Changes to a nanobody against a Streptomyces nucleotidyltransferase domain-containing protein

The target, a nucleotidyltransferase domain-containing protein from an unclassified Streptomyces: MIRNVRIPSWLSSLLREAIFDFLGSTHCVEIFFFGSITRTAADQNGDVDILVIYEEGALKLAHAFCSHLRSLTTHPPLDVIALSRQEERETSFVAIVGAKRFWPPP

The starting nanobody, numbered sequentially along its chain: QVQLQESGGGLVQAGGSLRLSCAASGTIIRYYVFGWYRQAPGKERELVAGITKDGETHYADSVKSRFTISRDNAKNTVYLQMNSLKPEDTAVYYCAALRLRGPAQFYWGQGTQVTVSS

Computed backbone of the complex, before any changes:
Amino acid sequence: MIRNVRIPSWLSSLLREAIFDFLGSTHCVEIFFFGSITRTAADQNGDVDILVIYEEGALKLAHAFCSHLRSLTTHPPLDVIALSRQEERETSFVAIVGAKRFWPPP
Amino acid sequence: QVQLQESGGGLVQAGGSLRLSCAASGTIIRYYVFGWYRQAPGKERELVAGITKDGETHYADSVKSRFTISRDNAKNTVYLQMNSLKPEDTAVYYCAALRLRGPAQFYWGQGTQVTVSS
């Protein structure tokens, strides 16, 4: 059982609003956090590493969504990486970085 | 163009140790995540160990506590220390890098053979 990711509530709210606004109820992406934010309380000045995994038919939507996420804040910057389901299968990137799921919720 | 070259493989008796190196050229590895993967004959490639840009490490259960991944950014090199080797560790070992800034890009090394005899 994976416990919830410990991220600031302002960031969680910002991302949930972006998801509803941009994706609606579509379940074509998964969103994870990785890097320093997953290990300790986030410094508001530190970068936030986000992984978006998208289904093969959702490439254009996923890339547009990732561009939207990158525009949400400059302090802290959101470093957004997008991988297809196949790329994740080939690399096991979630495992390699210890990424923690944010969306869909556990 | 990023190029990765593995070295340090070879033949070793069970219980022995090897240290693999992954030398990177064409870039500075500061903003890369690295993984060591292995592929035994007739099997799919599997993740063995990973290391983030910040030095956080993650391991497959089958190698946890026996293998240690590390990075030396000054030497532009990633290492895999393999202790207490078992015959089932026999495989070609590959280093791979993922760039975290700009478009995601994966780079793979050519592989180095590790053979563990009984």
């Amino acid at each position: 059982m994976i416990r919830n990711v410990r991220i600031p509530s302002w960031l969680s709210s910002l991302l949930r609003e972006a998801i509803f606004d941009f994706l609606g109820s579509t379940h074509c992406v998964e969103i994870f956090f990785f890097g320093s934010i997953t290990r300790t309380a986030a410094d508001q000045n530190g970068d936030v590493d986000i992984l978006v995994i998208y289904e093969e038919g959702a490439l254009k939507l996923a890339h547009a969504f990732c561009s939207h996420l990158r525009s949400l804040t400059t302090h802290p910057p959101l470093d957004v990486i997008a991988l297809s389901r196949q790329e994740e299968r080939e690399t096991s990137f979630v495992a390699i970085v210890g990424a923690k799921r944010f969306w869909p919720p556990p | 163009q990023v190029q990765l070259q593995e070295s340090g493989g070879g033949l070793v008796q069970a219980g022995g140790s090897l240290r693999l190196s992954c030398a990177a050229s064409g870039t500075i590895i500061r903003y890369y995540v690295f993984g060591w993967y292995r592929q035994a004959p007739g099997k799919e490639r599997e993740l063995v160990a990973g290391i983030t840009k910040d030095g956080e490490t993650h391991y497959a259960d089958s190698v946890k506590s026996r293998f240690t991944i590390s990075r030396d950014n000054a030497k532009n090199t990633v290492y895999l220390q393999m202790n207490s080797l078992k015959p089932e560790d026999t495989a070609v070992y590959y280093c791979a890098a993922l760039r975290l800034r700009g478009p995601a890009q994966f780079y793979w090394g050519q592989g180095t053979q590790v053979t563990v005899s009984s």

All structures and binding outcomes here are computed predictions, not measurements.

The first candidate, F106I in the binder's CDR3, ranks better than the starting design. Phe106 lies against the target's Leu83 and Thr91. Ile106 keeps Thr91 and trades Leu83 for Glu87, on the same helical stretch. A compact, branched side chain may fit this surface more easily than a flat ring. Binder His58 also shifts its packing from target Val97 to Ala95. This candidate becomes the working design.

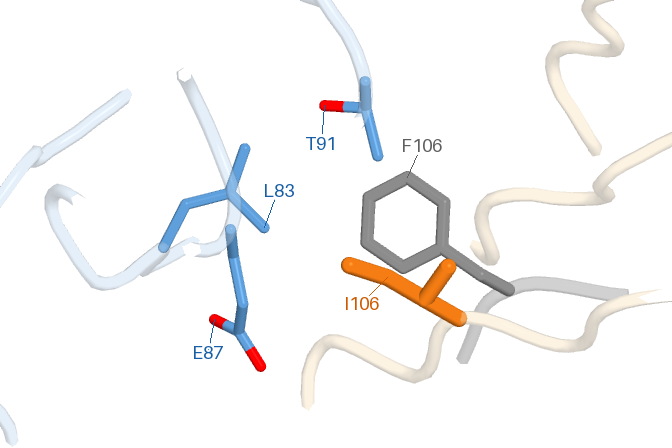
F106I beside target Leu83, Glu87 and Thr91, with the old side chain gray, the new one orange and the target's residues blue. The close-ups each come from a single predicted structure, whose polar contacts are dashed; a bond that most other predictions lack is treated as absent in the text.

L100H, also in CDR3, leaves predicted affinity about the same. Leu100 touches the target's Phe93, whereas His100 rests on the target's Phe34, and neighboring binder Arg101 gains a salt bridge to target Asp79. Swapping one aromatic partner for another seems to be an even trade, even with the added charge pair. Leu100 stays.

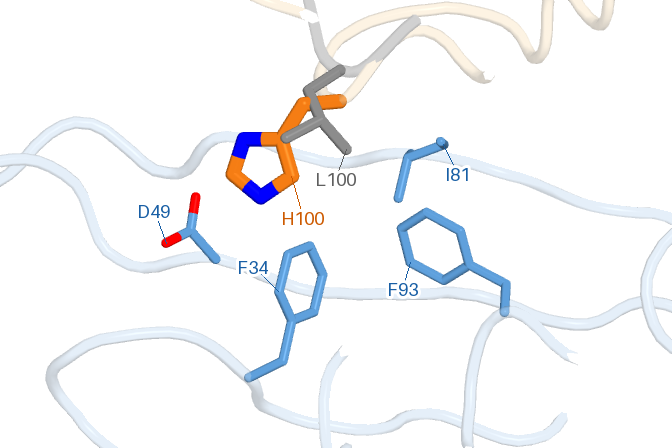
L100H with target Phe34, Asp49, Ile81 and Phe93.

With F34Y + G50N + L98V, the nanobody is expected to be a much weaker binder. In the working design, binder Phe34 in CDR1 and Gly50 in CDR2 only graze target Ile96, while Leu98 in CDR3 packs against target Thr91 and Phe93. The candidate has no reliably modelled placement, so there are no new contacts to read. Added polar bulk near Ile96 or a shorter reach toward Phe93 could be responsible, but the changes cannot be separated here. None is kept.

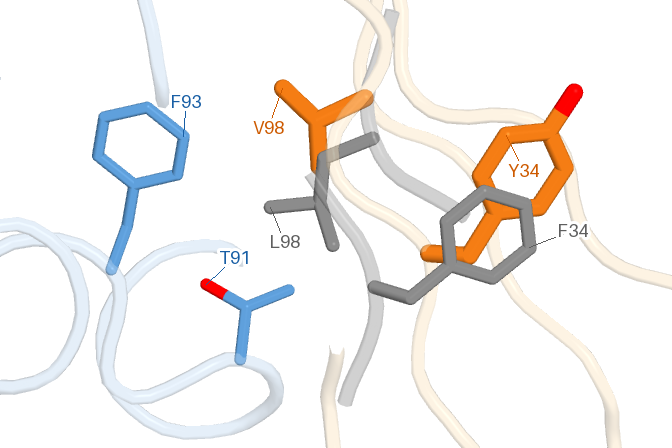
L98V and F34Y, shown with target Thr91 and Phe93.

A104V in CDR3 gives a better predicted binder. Ala104 hardly reaches the target strand of Ile81, Ala82 and Leu83. Val104 packs against Ile81 and Leu83, and its backbone hydrogen-bonds to that of Ala82, as the backbone of binder Gly102 now does too. Valine favors an extended backbone and adds nonpolar surface, so it plausibly helps the loop settle along the strand. Elsewhere, binder His58 gains a hydrogen bond to the target's Ala95 backbone, and binder Val33 loses contact with target Ile96. The working design now carries F106I + A104V.

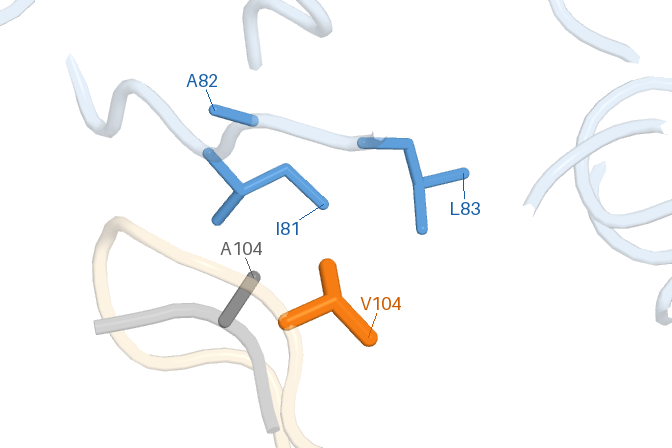
A104V next to target Ile81, Ala82 and Leu83.

The candidate with L98I ranks about level with the working design. Like leucine, Ile98 packs against target Thr91 and Phe93, as might be expected of a nonpolar side chain of the same size. Binder Val33 regains target Ile96, while the backbone hydrogen bonds from binder Gly102 and Val104 to target Ala82 disappear, with no clear net effect. The change is set aside.

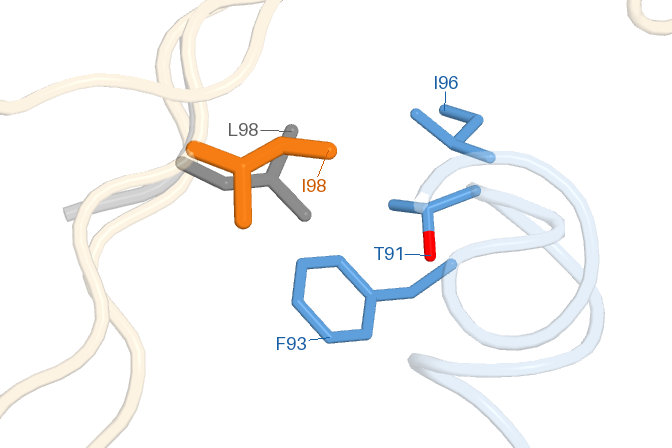
L98I with target Thr91, Phe93 and Ile96.

T52A + L100F + G102A is computed to be strongly unfavorable. In CDR2, Thr52 packs on target Val97, which the shorter Ala52 scarcely reaches. Phe100 keeps leucine's contacts with target Ile81 and Phe93 and adds the target's Phe34. Ala102 loses glycine's backbone bond to target Ala82 and merely brushes Arg70. Binder Val104 and His58 also lose their hydrogen bonds, although binder Asp54 gains a salt bridge to target Arg39. Thinner packing at Val97 or a displaced CDR3 may outweigh the gains, but no single change can be blamed. The working design stands.

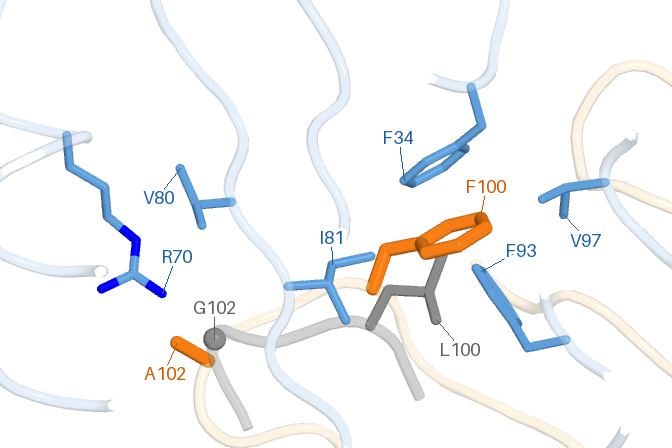
L100F and G102A among target Phe34, Arg70, Val80, Ile81, Phe93 and Val97.

Predicted affinity is essentially unchanged by H58K in CDR2. His58 hydrogen-bonds to the target's Ala95 backbone and packs on Ala95 and Ile96. Lys58 retains only the Ile96 contact, presumably through the nonpolar part of its side chain. The histidine's hold on Ala95 therefore appears to add little. His58 is retained.

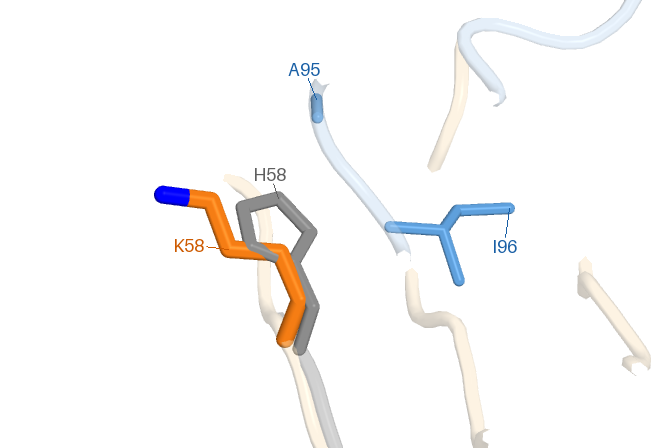
H58K beside target Ala95 and Ile96.

L98N makes a far poorer predicted binder. Leu98 covers target Thr91 and Phe93, but with asparagine there the nanobody has no dependable modelled position on the target. Asparagine is close to leucine in size, yet its amide needs hydrogen-bond partners that a phenyl ring supplies poorly. Since isoleucine is tolerated, nonpolar character seems to matter more here than exact shape. The change is dropped.

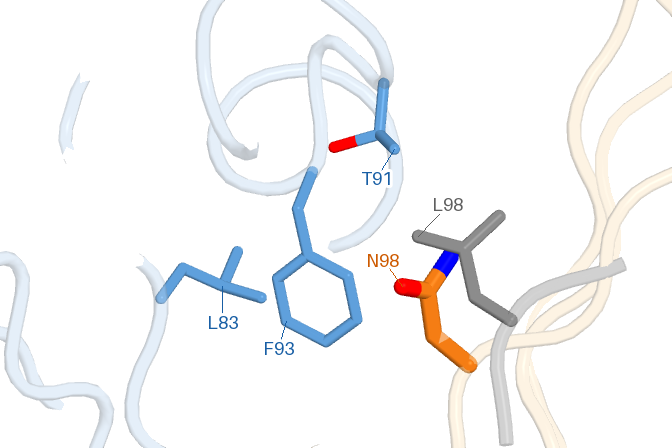
L98N with target Leu83, Thr91 and Phe93.

F34T + G50A + H58L ranks much worse. Binder Phe34 just brushes target Ile96, and Thr34 makes no consistent target contact. Ala50 packs on Ile96, which glycine hardly touches. Leu58 keeps the packing on target Ala95 and Ile96 but cannot make histidine's hydrogen bond. Lysine gives up that bond without penalty, so suspicion falls more on binder positions 34 and 50, though neither is isolated. None of the changes carries forward.

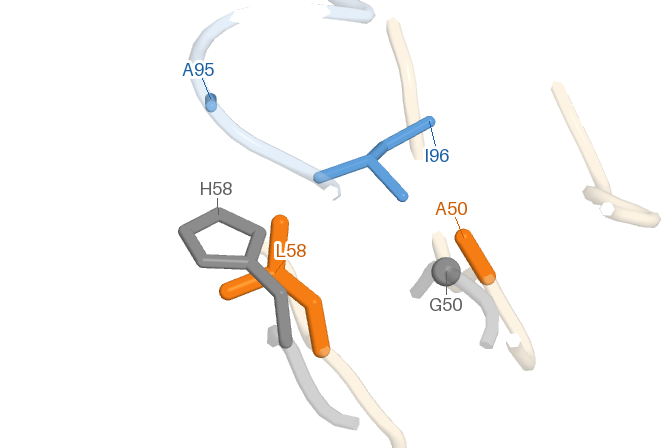
H58L and G50A next to target Ala95 and Ile96.

For F34M alone, predicted affinity is much lower. Met34 in the binder grazes target Ile96 just as phenylalanine does, so direct contact does not explain the result. Around it, binder Val33 gains target Ile96 and Val97, and binder Leu47 gains Ala95. Binder His58 meanwhile loses Ala95, and Gly102 loses its backbone bond to target Ala82. Phe34 may support the nanobody's binding face from within, which would also fit the poor showing of the candidates containing Tyr34 or Thr34. Phenylalanine stays.

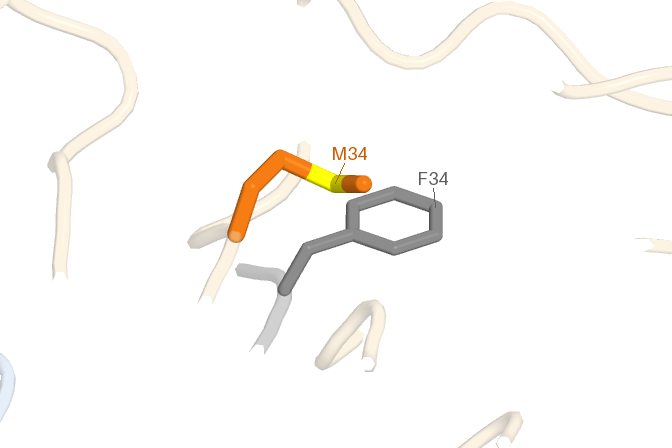
F34M, with no target residue close enough to be drawn.

I106Q is expected to give a much weaker binder. Ile106 packs on target Glu87 and Thr91. Gln106 keeps Thr91 and forms a hydrogen bond to Glu90, but gives up Glu87. Binder Val33 also moves from target Phe93 to Ile96, and His58 loses its hydrogen bond. An exposed hydrogen bond competes with water and probably does not repay the loss of snug nonpolar packing. The working design keeps Ile106.

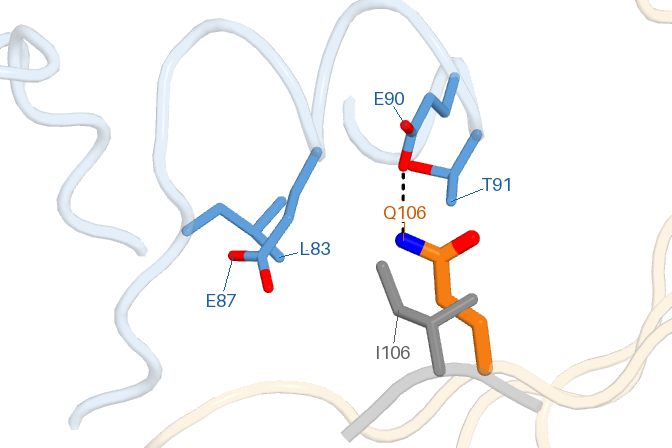
I106Q with target Leu83, Glu87, Glu90 and Thr91.

H58A ranks about the same as the working design. Ala58 still touches target Ile96, but histidine's packing and hydrogen bond at Ala95 are gone. With both a long, charged side chain and a very small one tolerated, this position looks permissive. The change brings no advantage and is not adopted.

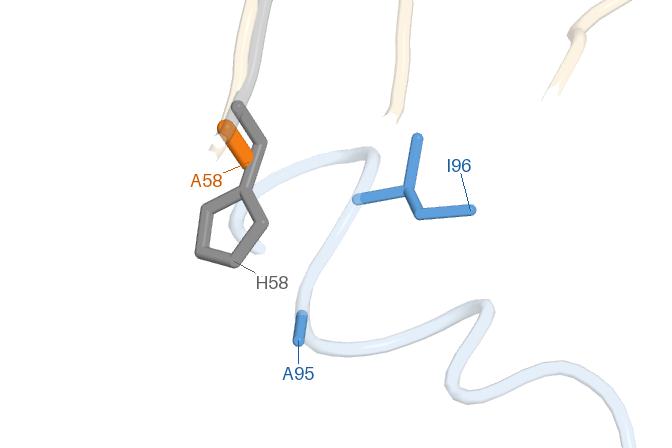
H58A beside target Ala95 and Ile96.

The combination E56D + L98V + I106V is computed to be roughly neutral. In CDR2, Asp56 preserves glutamate's salt bridge to target Arg39 without its packing. Val98 holds target Phe93 but loses Thr91, and Val106 keeps isoleucine's contacts with target Glu87 and Thr91. Binder Val33 gains target Ile96 and Val97, while CDR3 loses its backbone bonds to Ala82 and the contact between Val104 and target Leu83. Each change shortens a side chain while keeping its chemistry, which may explain the tolerance. It also suggests that L98V is not the sole cause of the drop with F34Y + G50N + L98V. The working design is unchanged.

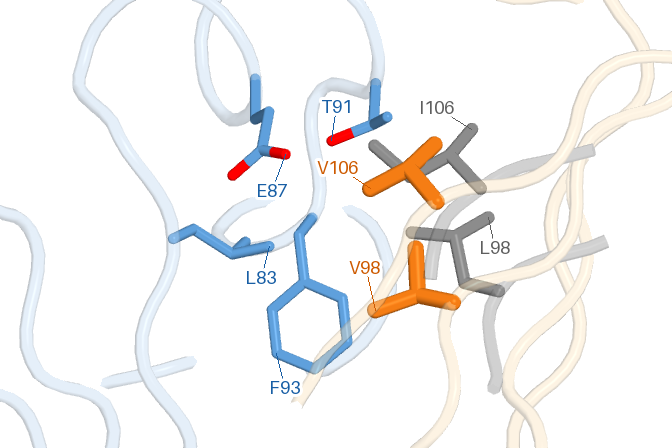
I106V and L98V with target Leu83, Glu87, Thr91 and Phe93.

G102N makes little difference to predicted affinity. In place of glycine's backbone bond to target Ala82, Asn102 hydrogen-bonds to target Arg70 and the Val80 backbone. Binder Val104 also loses its bond to Ala82. One set of polar contacts appears to substitute for another, and Gly102 remains.

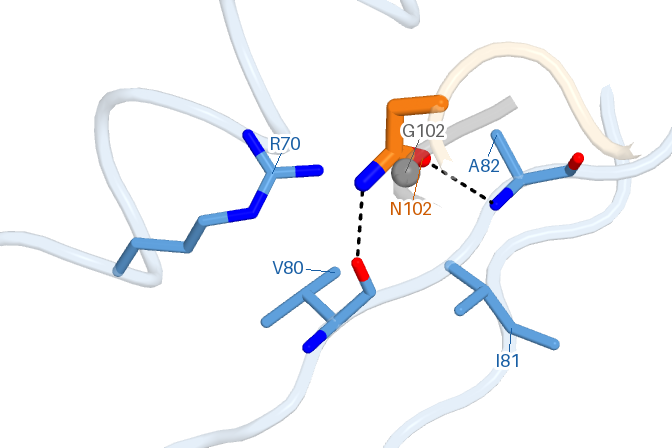
G102N among target Arg70, Val80, Ile81 and Ala82.

At the same position, G102I is computed to be highly unfavorable. Ile102 packs on target Cys66, Ile81 and Ala82, but lacks glycine's backbone bond. Binder Val104 loses target Ile81, and His58 slips from target Ala95 to Val97. Since asparagine is tolerated, neither having a side chain nor losing that bond is likely to be the problem. Isoleucine's branch next to the backbone may instead constrain the loop and disturb its neighbors. The change is discarded.

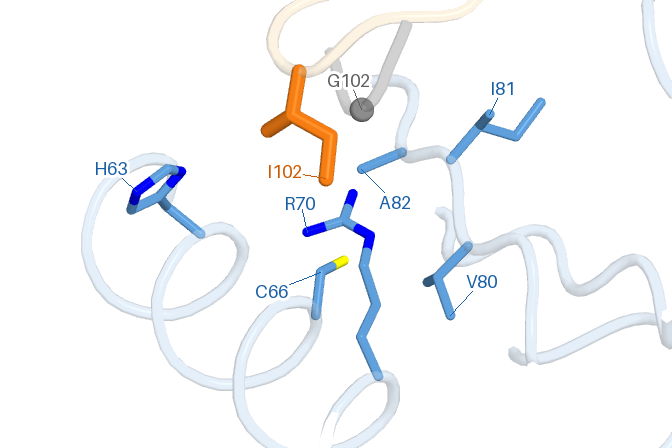
G102I with target His63, Cys66, Arg70, Val80, Ile81 and Ala82.

With L98I + R101G + G102R, predicted affinity is higher. Ile98 keeps leucine's contacts with target Thr91 and Phe93, and Gly101, like the arginine it replaces, only skims target Ile81. Arg102 packs against target Arg70, bringing like charges close, and the backbone bonds to target Ala82 are lost. Binder Leu100 gains the target's Phe34. Arginines can stack despite their charge, and moving the glycine may let the loop bend differently, but the contacts do not clearly explain the gain. L98I alone is neutral, which points toward positions 101 and 102 without isolating either. All three changes enter the working design.

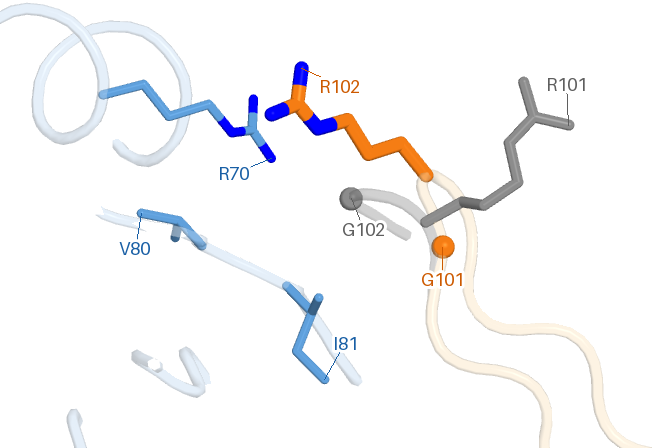
G102R and R101G beside target Arg70, Val80 and Ile81.

The best design overall carries L98I + R101G + G102R + A104V + F106I. It ranks far better than the start, and its interface is predicted with confidence.

Its sequence: QVQLQESGGGLVQAGGSLRLSCAASGTIIRYYVFGWYRQAPGKERELVAGITKDGETHYADSVKSRFTISRDNAKNTVYLQMNSLKPEDTAVYYCAAIRLGRPVQIYWGQGTQVTVSS

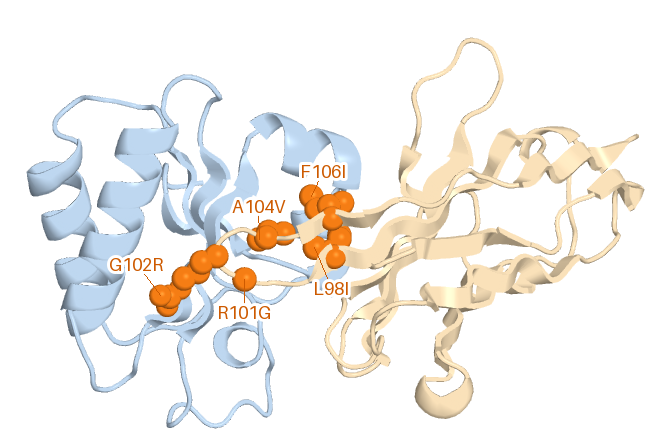
The whole final complex, with the target pale blue, the binder pale orange and the side chains that differ from the start as orange spheres.

Against this target, the predictions favor nonpolar CDR3 side chains covering the strand at Ile81 and Leu83 and the helical surface from Glu87 to Phe93. Binder position 98 does well with leucine or isoleucine against Thr91 and Phe93, position 104 with valine against Ile81 and Leu83, and position 106 with a compact, branched residue such as isoleucine against Glu87 and Thr91. Leu100 spans the target's Phe34, Ile81 and Phe93, though histidine is tolerated there. Near target Arg70, position 102 accepts glycine or asparagine, and arginine is favored as part of a set with Gly101 and Ile98.

The rest of the modelled interface rests on binder Val33 against target Phe93, Tyr37 against Thr91, Leu47 against Ser92 and Ile96, Thr52 against Val97, Trp108 against Glu90, and Asp54 paired with Arg39. None of these is tested by a change on its own. Binder position 58 is forgiving, and the backbone bonds to target Ala82 and Ala95 appear dispensable. The predictions argue against polar amides at 98 or 106, isoleucine at 102, and replacing the binder's Phe34, however little it touches the target.